# Fitting a minibinder to the helices and loops of Pirin

The site considered here, on Pirin from Actinomycetes, posed a mixed chemical problem. Its helices placed oily phenylalanine, leucine and isoleucine side chains beside charged glutamates, with a polar loop nearby. Burying hydrophobic surface is generally favorable, but pulling water away from polar groups costs energy unless they find new partners. A binder had to manage both within a small area.

Target sequence, which may represent a single domain: MTAPHAVADASPGEILLEEFMAPLGLSQNALGRALRVPPRRINEIVHGNRSITPDTALRLARYFGTSAQFWLGIQQNYDLATSQRALGELLDDISPHPGIAA

Starting minibinder, 88 residues long: MEEELIKELLRKLRSYVKTEKQRRKKYVLSFFAKEDKEGFAELFEAVEKVEDEEVRERALRIILKKFGKIIVEGRFGREIIEEAERER

The predicted pose of the binder on its target:
């Protein structure tokens, strides 16, 4: 699975900004009003300082016409890729459960 | 059925991906197709019915370029193909 490495570096906030907001001409303030959340939440998500939670995913799904699972899946893949890079070789210190290897 | 059509769409889009930005767009599209399949199955079927290869190519490029807007506006099939026909 080589393709996920390149795209997994993109935060969900970058995807929200570049693939939805910018092409539609939506400012962060406008999206905050549309979702009925403080604009600071949108700003933090866009800059990678806040994760997309289920609450935000449901609001984004309602507004943009996606599923909530779309947003949560992108967030999950990003978090897994980020965590895997941060953990690096530490996972090698964990042996698989003996029954699984059989 | 829808899974096979989505795989074929994503395969065809790979040939037009040259930049990191385009690769990111294809990734986002693949996630949308996985989670919100109905619209993309219809879009892919419409694109595959187009006999003119140049129109098909342009339609695929329009999908890649306008992904988020296509989702929000909710009308894929013939509108995308008509746009691809006009760009010539």
């Amino acid at each position: 699975m080589t393709a996920p490495h390149a795209v997994a570096d993109a935060s969900p906030g970058e995807i929200l900004l570049e693939e939805f907001m910018a092409p539609l001409g939506l400012s962060q303030n406008a999206l905050g009003r549309a979702l009925r959340v403080p604009p600071r939440r949108i700003n933090e998500i866009v800059h990678g300082n806040r994760s997309i939670t289920p609450d935000t995913a449901l609001r984004l799904a309602r507004y943009f016409g996606t599923s909530a699972q779309f947003w949560l899946g992108i967030q999950q893949n990003y978090d897994l890729a980020t965590s895997q890079r941060a953990l690096g070789e530490l996972l090698d210190d964990i042996s698989p459960h003996p029954g699984i290897a059989a | 059925m829808e899974e096979e059509l989505i795989k074929e769409l994503l395969r065809k889009l790979r040939s037009y991906v040259k930049t990191e930005k385009q690769r990111r767009k294809k990734y986002v599209l693949s996630f949308f197709a996985k989670e919100d399949k109905e619209g993309f199955a219809e879009l892919f079927e419409a694109v595959e019915k187009v006999e003119d290869e140049e129109v098909r190519e342009r339609a695929l490029r329009i999908i890649l370029k306008k992904f988020g807007k296509i989702i929000v506006e909710g009308r894929f099939g013939r509108e995308i193909i008509e746009e691809a026909e006009r760009e010539r």

All structures and outcomes below were computed rather than measured. Each design was made from the best sequence up to that point, called the template, and compared with it. Mutations always refer to the binder.

## Design 1: F31L

Computed against the starting template, F31L was about flat for binding. It replaced an aromatic ring in the binder's second helix with a smaller, branched hydrophobic group. Neither version could be placed reliably on Pirin, leaving no contacts to compare, and Phe31 stayed.

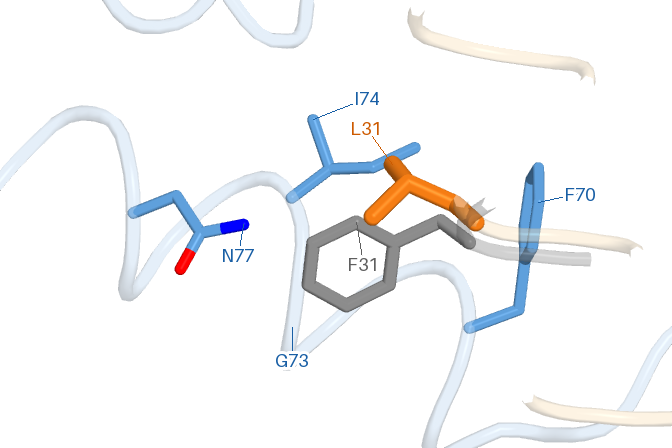
F31L, with the old side chain in gray, the new one in orange, and target residues Phe70, Gly73, Ile74 and Asn77 in blue. Here and below, any dashes link polar atoms that lie close in one sampled model; the description keeps to bonds found in a majority of the models.

## Design 2: D36N

Given D36N, the design was expected to roughly equal the template in binding. The mutation removed a negative charge from a binder loop while preserving the side chain's size. Asn36 found no lasting partner on Pirin, and the template's own placement was uncertain. The change was set aside.

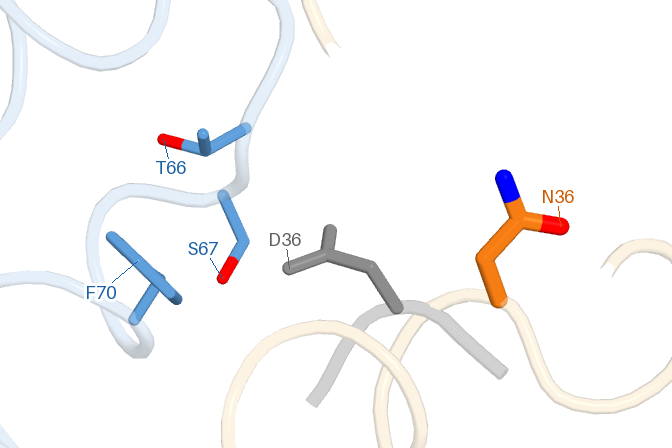
D36N beside target residues Thr66, Ser67 and Phe70.

## Design 3: D36L

Predicted binding after D36L was worse than that of the template. Leucine made the same loop position hydrophobic and removed its side-chain hydrogen bonding. With no dependable arrangement for either complex, contacts could not explain the decline. Asp36 remained.

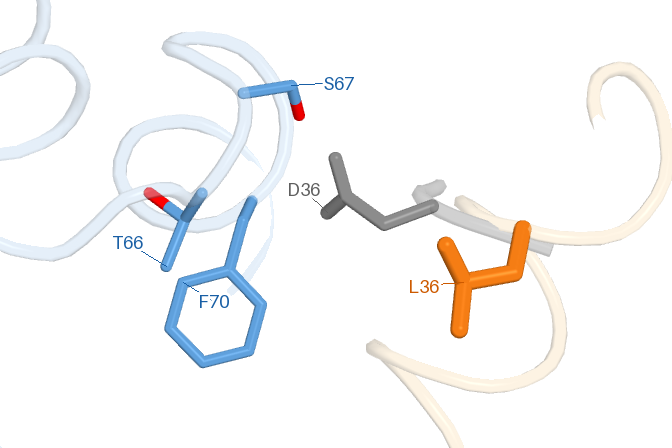
D36L near Pirin's Thr66, Ser67 and Phe70.

## Design 4: I80L

Binding-wise, the I80L design was predicted to be essentially unchanged. This swap in the binder's fifth helix moved a side-chain branch without altering size or charge. How the binder sat on Pirin was unresolved before and after, and the template stood.

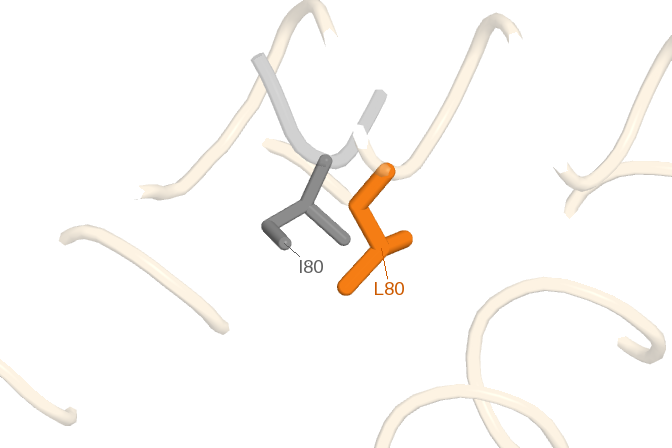
I80L, with no target residue near enough to be drawn.

## Design 5: G39K

Compared with the template, G39K was computed to be positive for binding. With Gly39 in its third helix, the binder had lacked a well-defined position on Pirin. Lys39 now formed a hydrogen bond to the backbone of Gly65, in a target loop.

Lysine carries a hydrogen-bond donor on a long, flexible arm, well suited to reaching a backbone carbonyl. It also favors a helix more than glycine does, so either property may have helped. G39K entered the template.

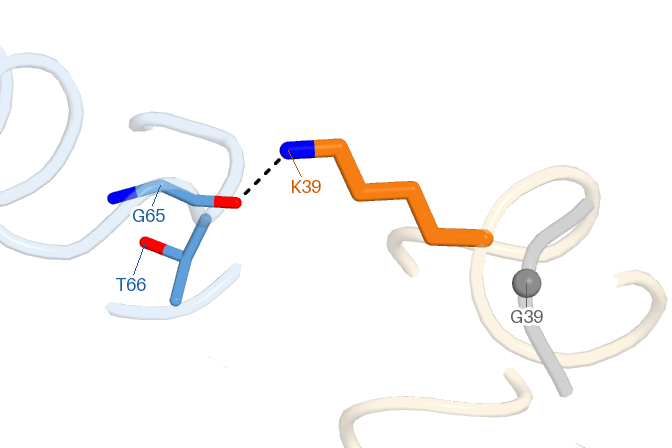
G39K alongside target residues Gly65 and Thr66.

## Design 6: D36N

With D36N added on top of G39K, the design was expected to fall short of the template in binding. In this template, the binder's Asp36 rested against Pirin's Thr66 and Ser67, hydrogen bonding to both the backbone and side chain of that serine. With Asn36, the complex lost its reliable placement.

Aspartate accepts hydrogen bonds through both carboxylate oxygens, whereas asparagine is neutral and replaces one oxygen with a donor group. That probably suited the target loop less well, and Asp36 was kept.

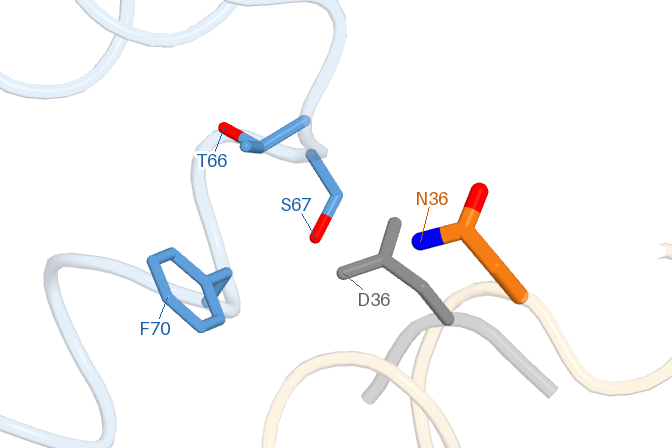
D36N with Thr66, Ser67 and Phe70 of the target.

## Design 7: E35T

Modelled binding after E35T was far worse than the template's. Glu35, in the binder's second helix, had lain against target residues Gln69 and Phe70, while the threonine version had no trustworthy docking arrangement. Threonine is shorter, uncharged and less comfortable in a helix, any of which might have mattered. The mutation was dropped.

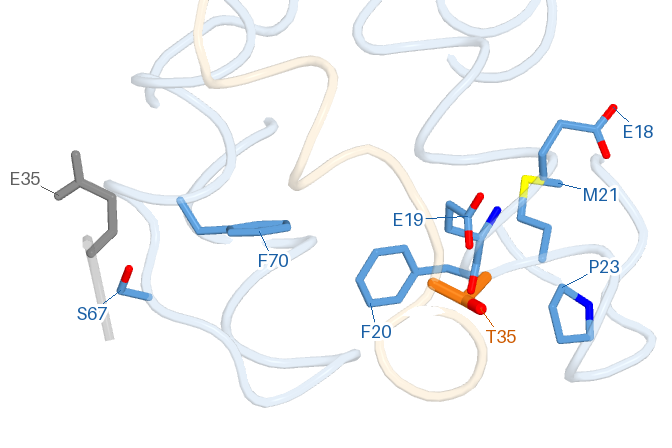
E35T laid onto the earlier design's pose, with target residues including Glu19, Phe20, Ser67 and Phe70.

## Design 8: K25Q

In predicted binding, the K25Q design was improved. Lys25, in the binder's second helix, had pressed against Pirin's Glu19 and formed a salt bridge with it. Neutral Gln25 only grazed that glutamate.

These contacts did not explain the gain, although exposed salt bridges often contribute little because both charges already interact well with water. K25Q joined G39K in the template.

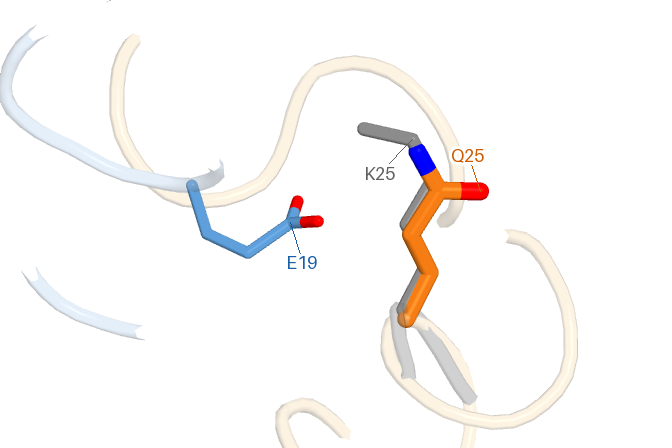
K25Q next to the target's Glu19.

## Design 9: D36K

Computed against the updated template, D36K was strongly negative for binding. Reversing the loop residue's charge removed its contacts with target Thr66 and Ser67. Lys36 instead hydrogen bonded to the backbone of Pirin's Gly65, and the binder's Lys39 lost its own bond there.

Binder Glu35 left target Gln69 and gained a hydrogen bond to Ser67, while binder Phe67 met target Glu19. These new contacts apparently could not replace those of the aspartate, and the template held.

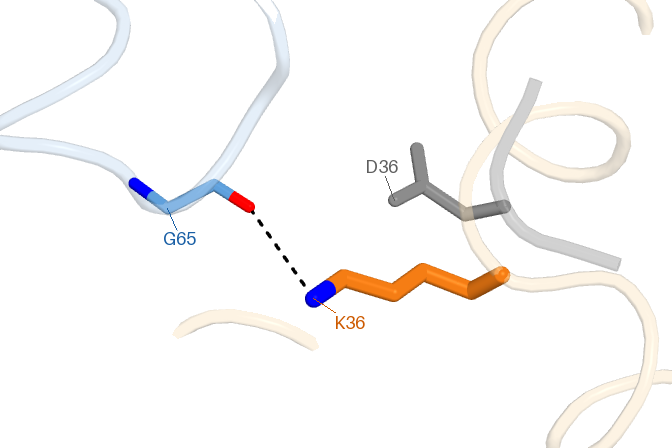
D36K near target Gly65, with the old binder laid onto the new pose.

## Design 10: D36N

Given D36N in the K25Q+G39K background, binding was expected to fall far below the template's. Asn36 maintained none of the aspartate's contacts with Pirin's Thr66 and Ser67, and neighboring binder residue Glu35 came away from target Gln69. Matching aspartate's shape seemed insufficient without its charge and acceptor pattern. The mutation was not retained.

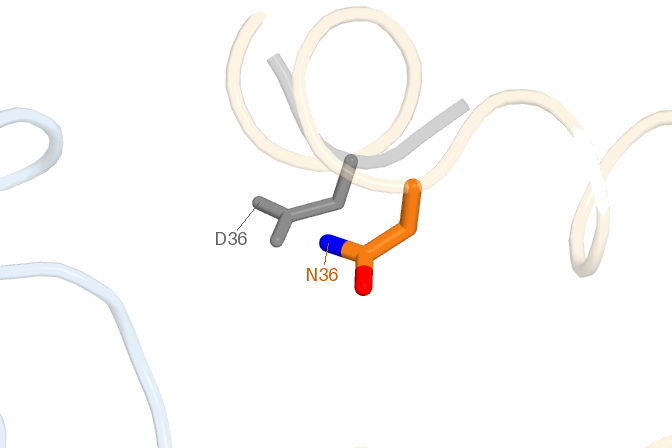
D36N with the old binder laid onto the new pose and no target residue close enough to show.

## Design 11: Y27L

Predicted binding after Y27L was on par with the template's. Tyr27, in the binder's second helix, had leaned on target Ala8 and Ile15 and hydrogen bonded to Asn77. Leu27 made only glancing contact with Pirin's Ile15 and Asn77.

The ring and its hydrogen bond therefore seemed to offer little net advantage over a smaller hydrophobic group. With no gain from the swap, Tyr27 stayed.

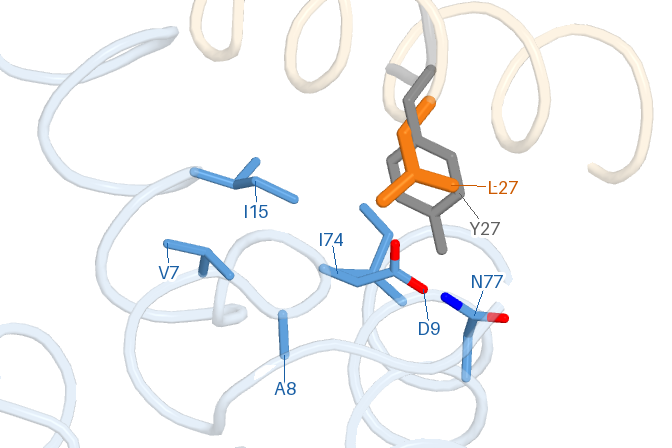
Y27L among target residues including Val7, Ala8, Ile15 and Asn77.

## Design 12: E35L

Binding-wise, the E35L design was predicted to be severely impaired. Binder Glu35 had contacted both Gln69 and Phe70 on Pirin, but Leu35 kept only the phenylalanine. The binder also shifted, separating its Asp36 from target Thr66 and its Phe67 from target Phe20.

Leucine might look like a natural neighbor for an aromatic ring. Together with E35T, however, this result suggested that glutamate's reach and charged tip helped set the binder's position. Glu35 was kept.

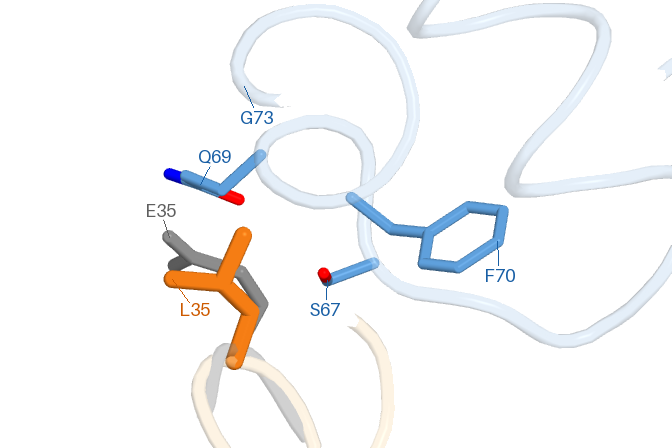
E35L beside Pirin's Ser67, Gln69, Phe70 and Gly73.

## Design 13: I71R

Relative to the template, I71R was computed to be strongly negative for binding. Ile71, in the binder's fifth helix, had only brushed target Phe64 and Gly65. Arg71 hydrogen bonded to that glycine's backbone. The binder also gained a salt bridge from Lys21 and a contact from Phe67, both to target Glu19, and a hydrogen bond from Glu35 to target Ser67.

In exchange, binder Glu35 lost its fit against target Gln69 and Phe70, and binder Asp36 parted from target Thr66. Accommodating the large, charged arginine probably disturbed contacts worth more than those it added. Ile71 remained.

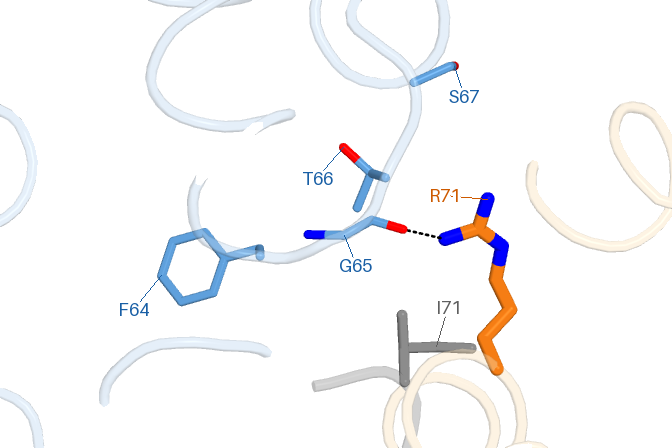
I71R with target residues Phe64, Gly65, Thr66 and Ser67.

## Design 14: K39L

With K39L, the design was expected to bind less well than the template. Leucine's side chain could not reproduce the hydrogen bond from binder Lys39 to the backbone of target Gly65, and merely skimmed that residue. Binder Asp36 also lost contact with target Thr66.

Since leucine is also a good helix former, lysine's advantage likely involved its polar tip. Lys39 stayed in the template.

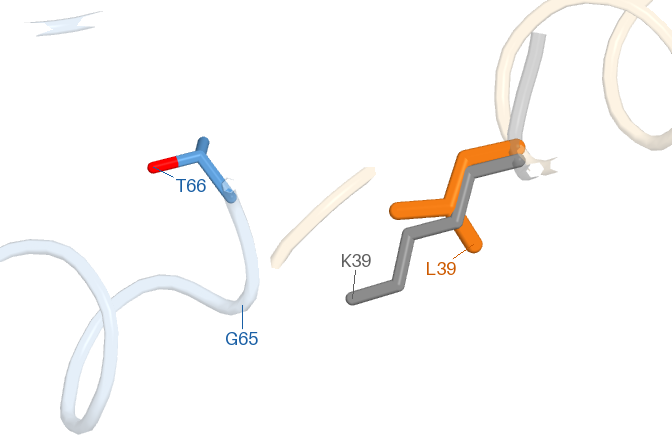
K39L near Gly65 and Thr66 of the target.

## Design 15: F67L

Modelled binding after F67L was worse than that of the template. Phe67, in the binder's fifth helix, had sat against Pirin's Phe20, whereas the smaller Leu67 had no consistent partner. Giving up a hydrophobic contact with nothing gained in return may explain the decline. The mutation was discarded.

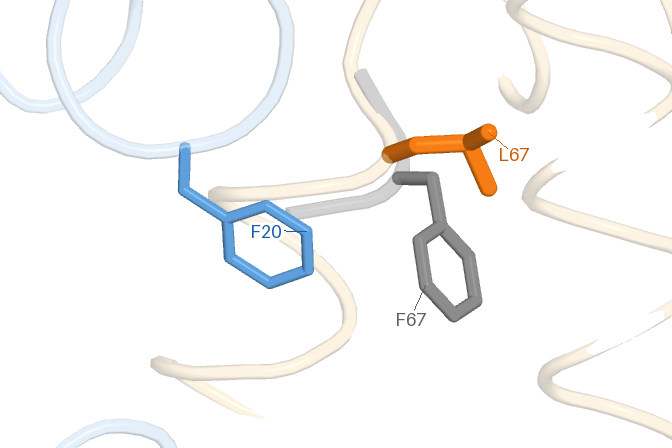
F67L beside the target's Phe20.

## Design 16: F31I+F67P

In predicted binding, the F31I+F67P design was greatly improved. Binder Phe31 had spread across target Phe70, Gly73, Ile74 and Asn77, while Ile31 engaged just the hydrophobic Phe70 and Ile74. Binder Pro67 gave up the old ring's contact with target Phe20 and only lightly met Glu19.

The new contacts appeared elsewhere. Binder Val28 settled against target Glu19 and Phe20, and binder Gly68 formed a backbone-to-backbone hydrogen bond with that glutamate. Removing the bulky rings may have let the surfaces fit more closely, and proline may have steadied the backbone beside Gly68. Neither mutation was tested alone, so the credit belonged to the pair, and both entered the template.

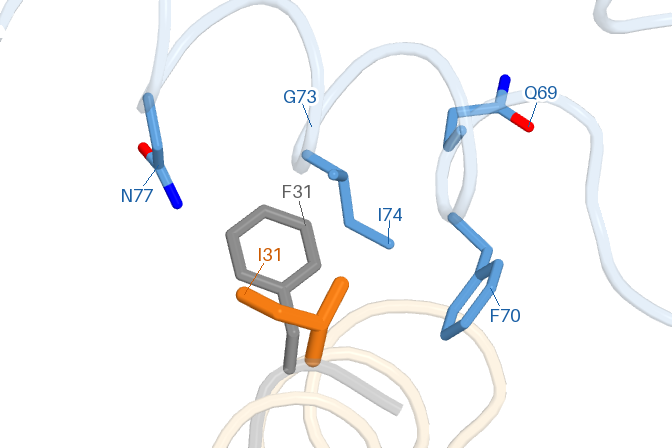
F31I with target residues Gln69, Phe70, Gly73, Ile74 and Asn77.

## Design 17: V28E

Computed against this new template, V28E was strongly negative for binding. Val28, in the binder's second helix, had nestled among Pirin's Ile15, Glu19, Phe20 and Phe70. With Glu28, the binder could no longer be placed with confidence. A carboxylate there would probably be costly to bury and be repelled by the target's Glu19. Val28 was retained.

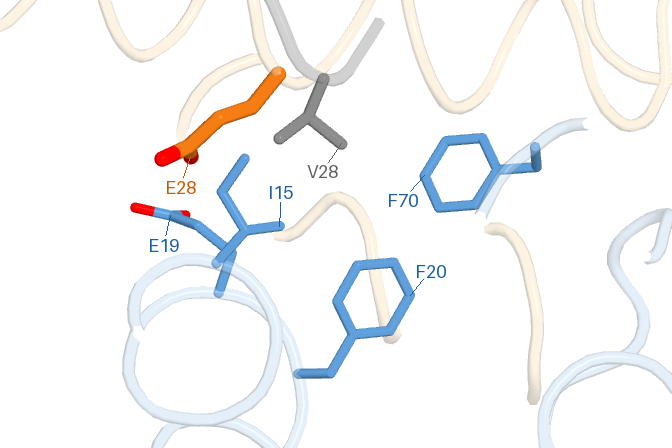
V28E laid onto the earlier design's pose, among target residues Ile15, Glu19, Phe20 and Phe70.

## Design 18: D36N+R58E

Given D36N+R58E, the design was expected to fall far short of the template in binding. Binder Asn36 lacked the aspartate's contacts with target Thr66 and Ser67, and binder Lys39 lost its bond to target Gly65. A new hydrogen bond from binder Glu35 to target Ser67 and contact between binder Ile71 and target Phe20 apparently did not compensate.

Position 58, in the binder's fourth helix, made no persistent contact with either charge. Designs 6 and 10 made D36N the likelier cause, although a contribution from R58E could not be excluded. Neither mutation was kept.

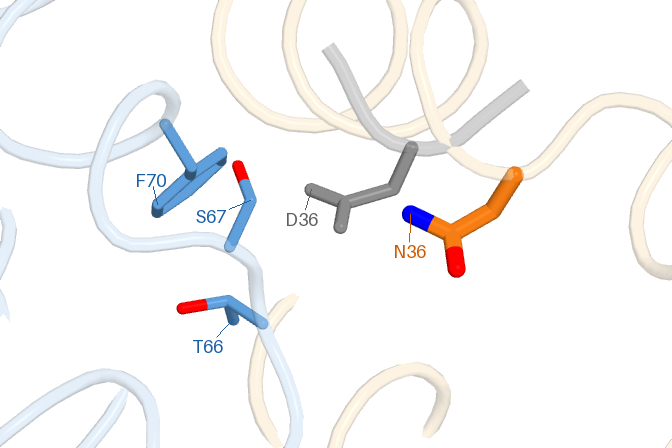
D36N near target residues Thr66, Ser67 and Phe70.

## What Pirin wants from a binder

The best overall was design 16, carrying K25Q+F31I+G39K+F67P. It had a confidently modelled interface and was predicted to bind far better than the start.

Final sequence: MEEELIKELLRKLRSYVKTEKQRRQKYVLSIFAKEDKEKFAELFEAVEKVEDEEVRERALRIILKKPGKIIVEGRFGREIIEEAERER

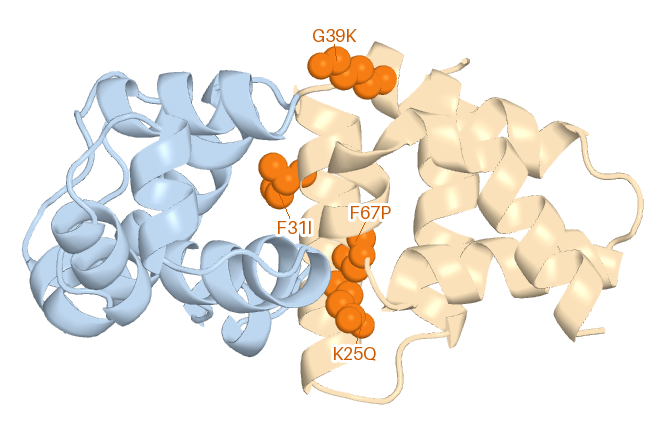
The final complex, with Pirin in pale blue, the binder in pale orange and side chains that differ from the start as orange spheres.

At Pirin's Gly65 to Ser67 loop, the predictions favored precise polar partners: a carboxylate at binder position 36 for the serine, and a long hydrogen-bond donor at 39 for the glycine backbone. Beside them, binder position 35 did best as glutamate, lying along target Gln69 and Phe70.

Over the target's helices, they favored compact hydrophobic groups. Binder Val28 fitted among target Ile15, Phe20 and Phe70, and the binder's Ile31 and Pro67 together outperformed the original phenylalanines. Neutral glutamine was preferred to lysine at binder position 25, while 27 tolerated tyrosine or leucine.

Other contacts in the final model went untested by mutation. Binder Arg24 formed salt bridges with target Glu14 and Glu19, and binder Gly68 bonded to the backbone of the latter. The binder's Phe32 covered target Phe70, its Lys69 lay against target Pro23 and Leu24, and its Val72 met target Phe20, Leu24 and Phe64.

The predictions argued against neutralizing or reversing the charge at binder position 36, and against threonine or leucine at 35, leucine at 39 or 67, glutamate at 28 and arginine at 71. Overall, they favored a close hydrophobic fit that left the hydrogen bonds to Pirin's loop intact.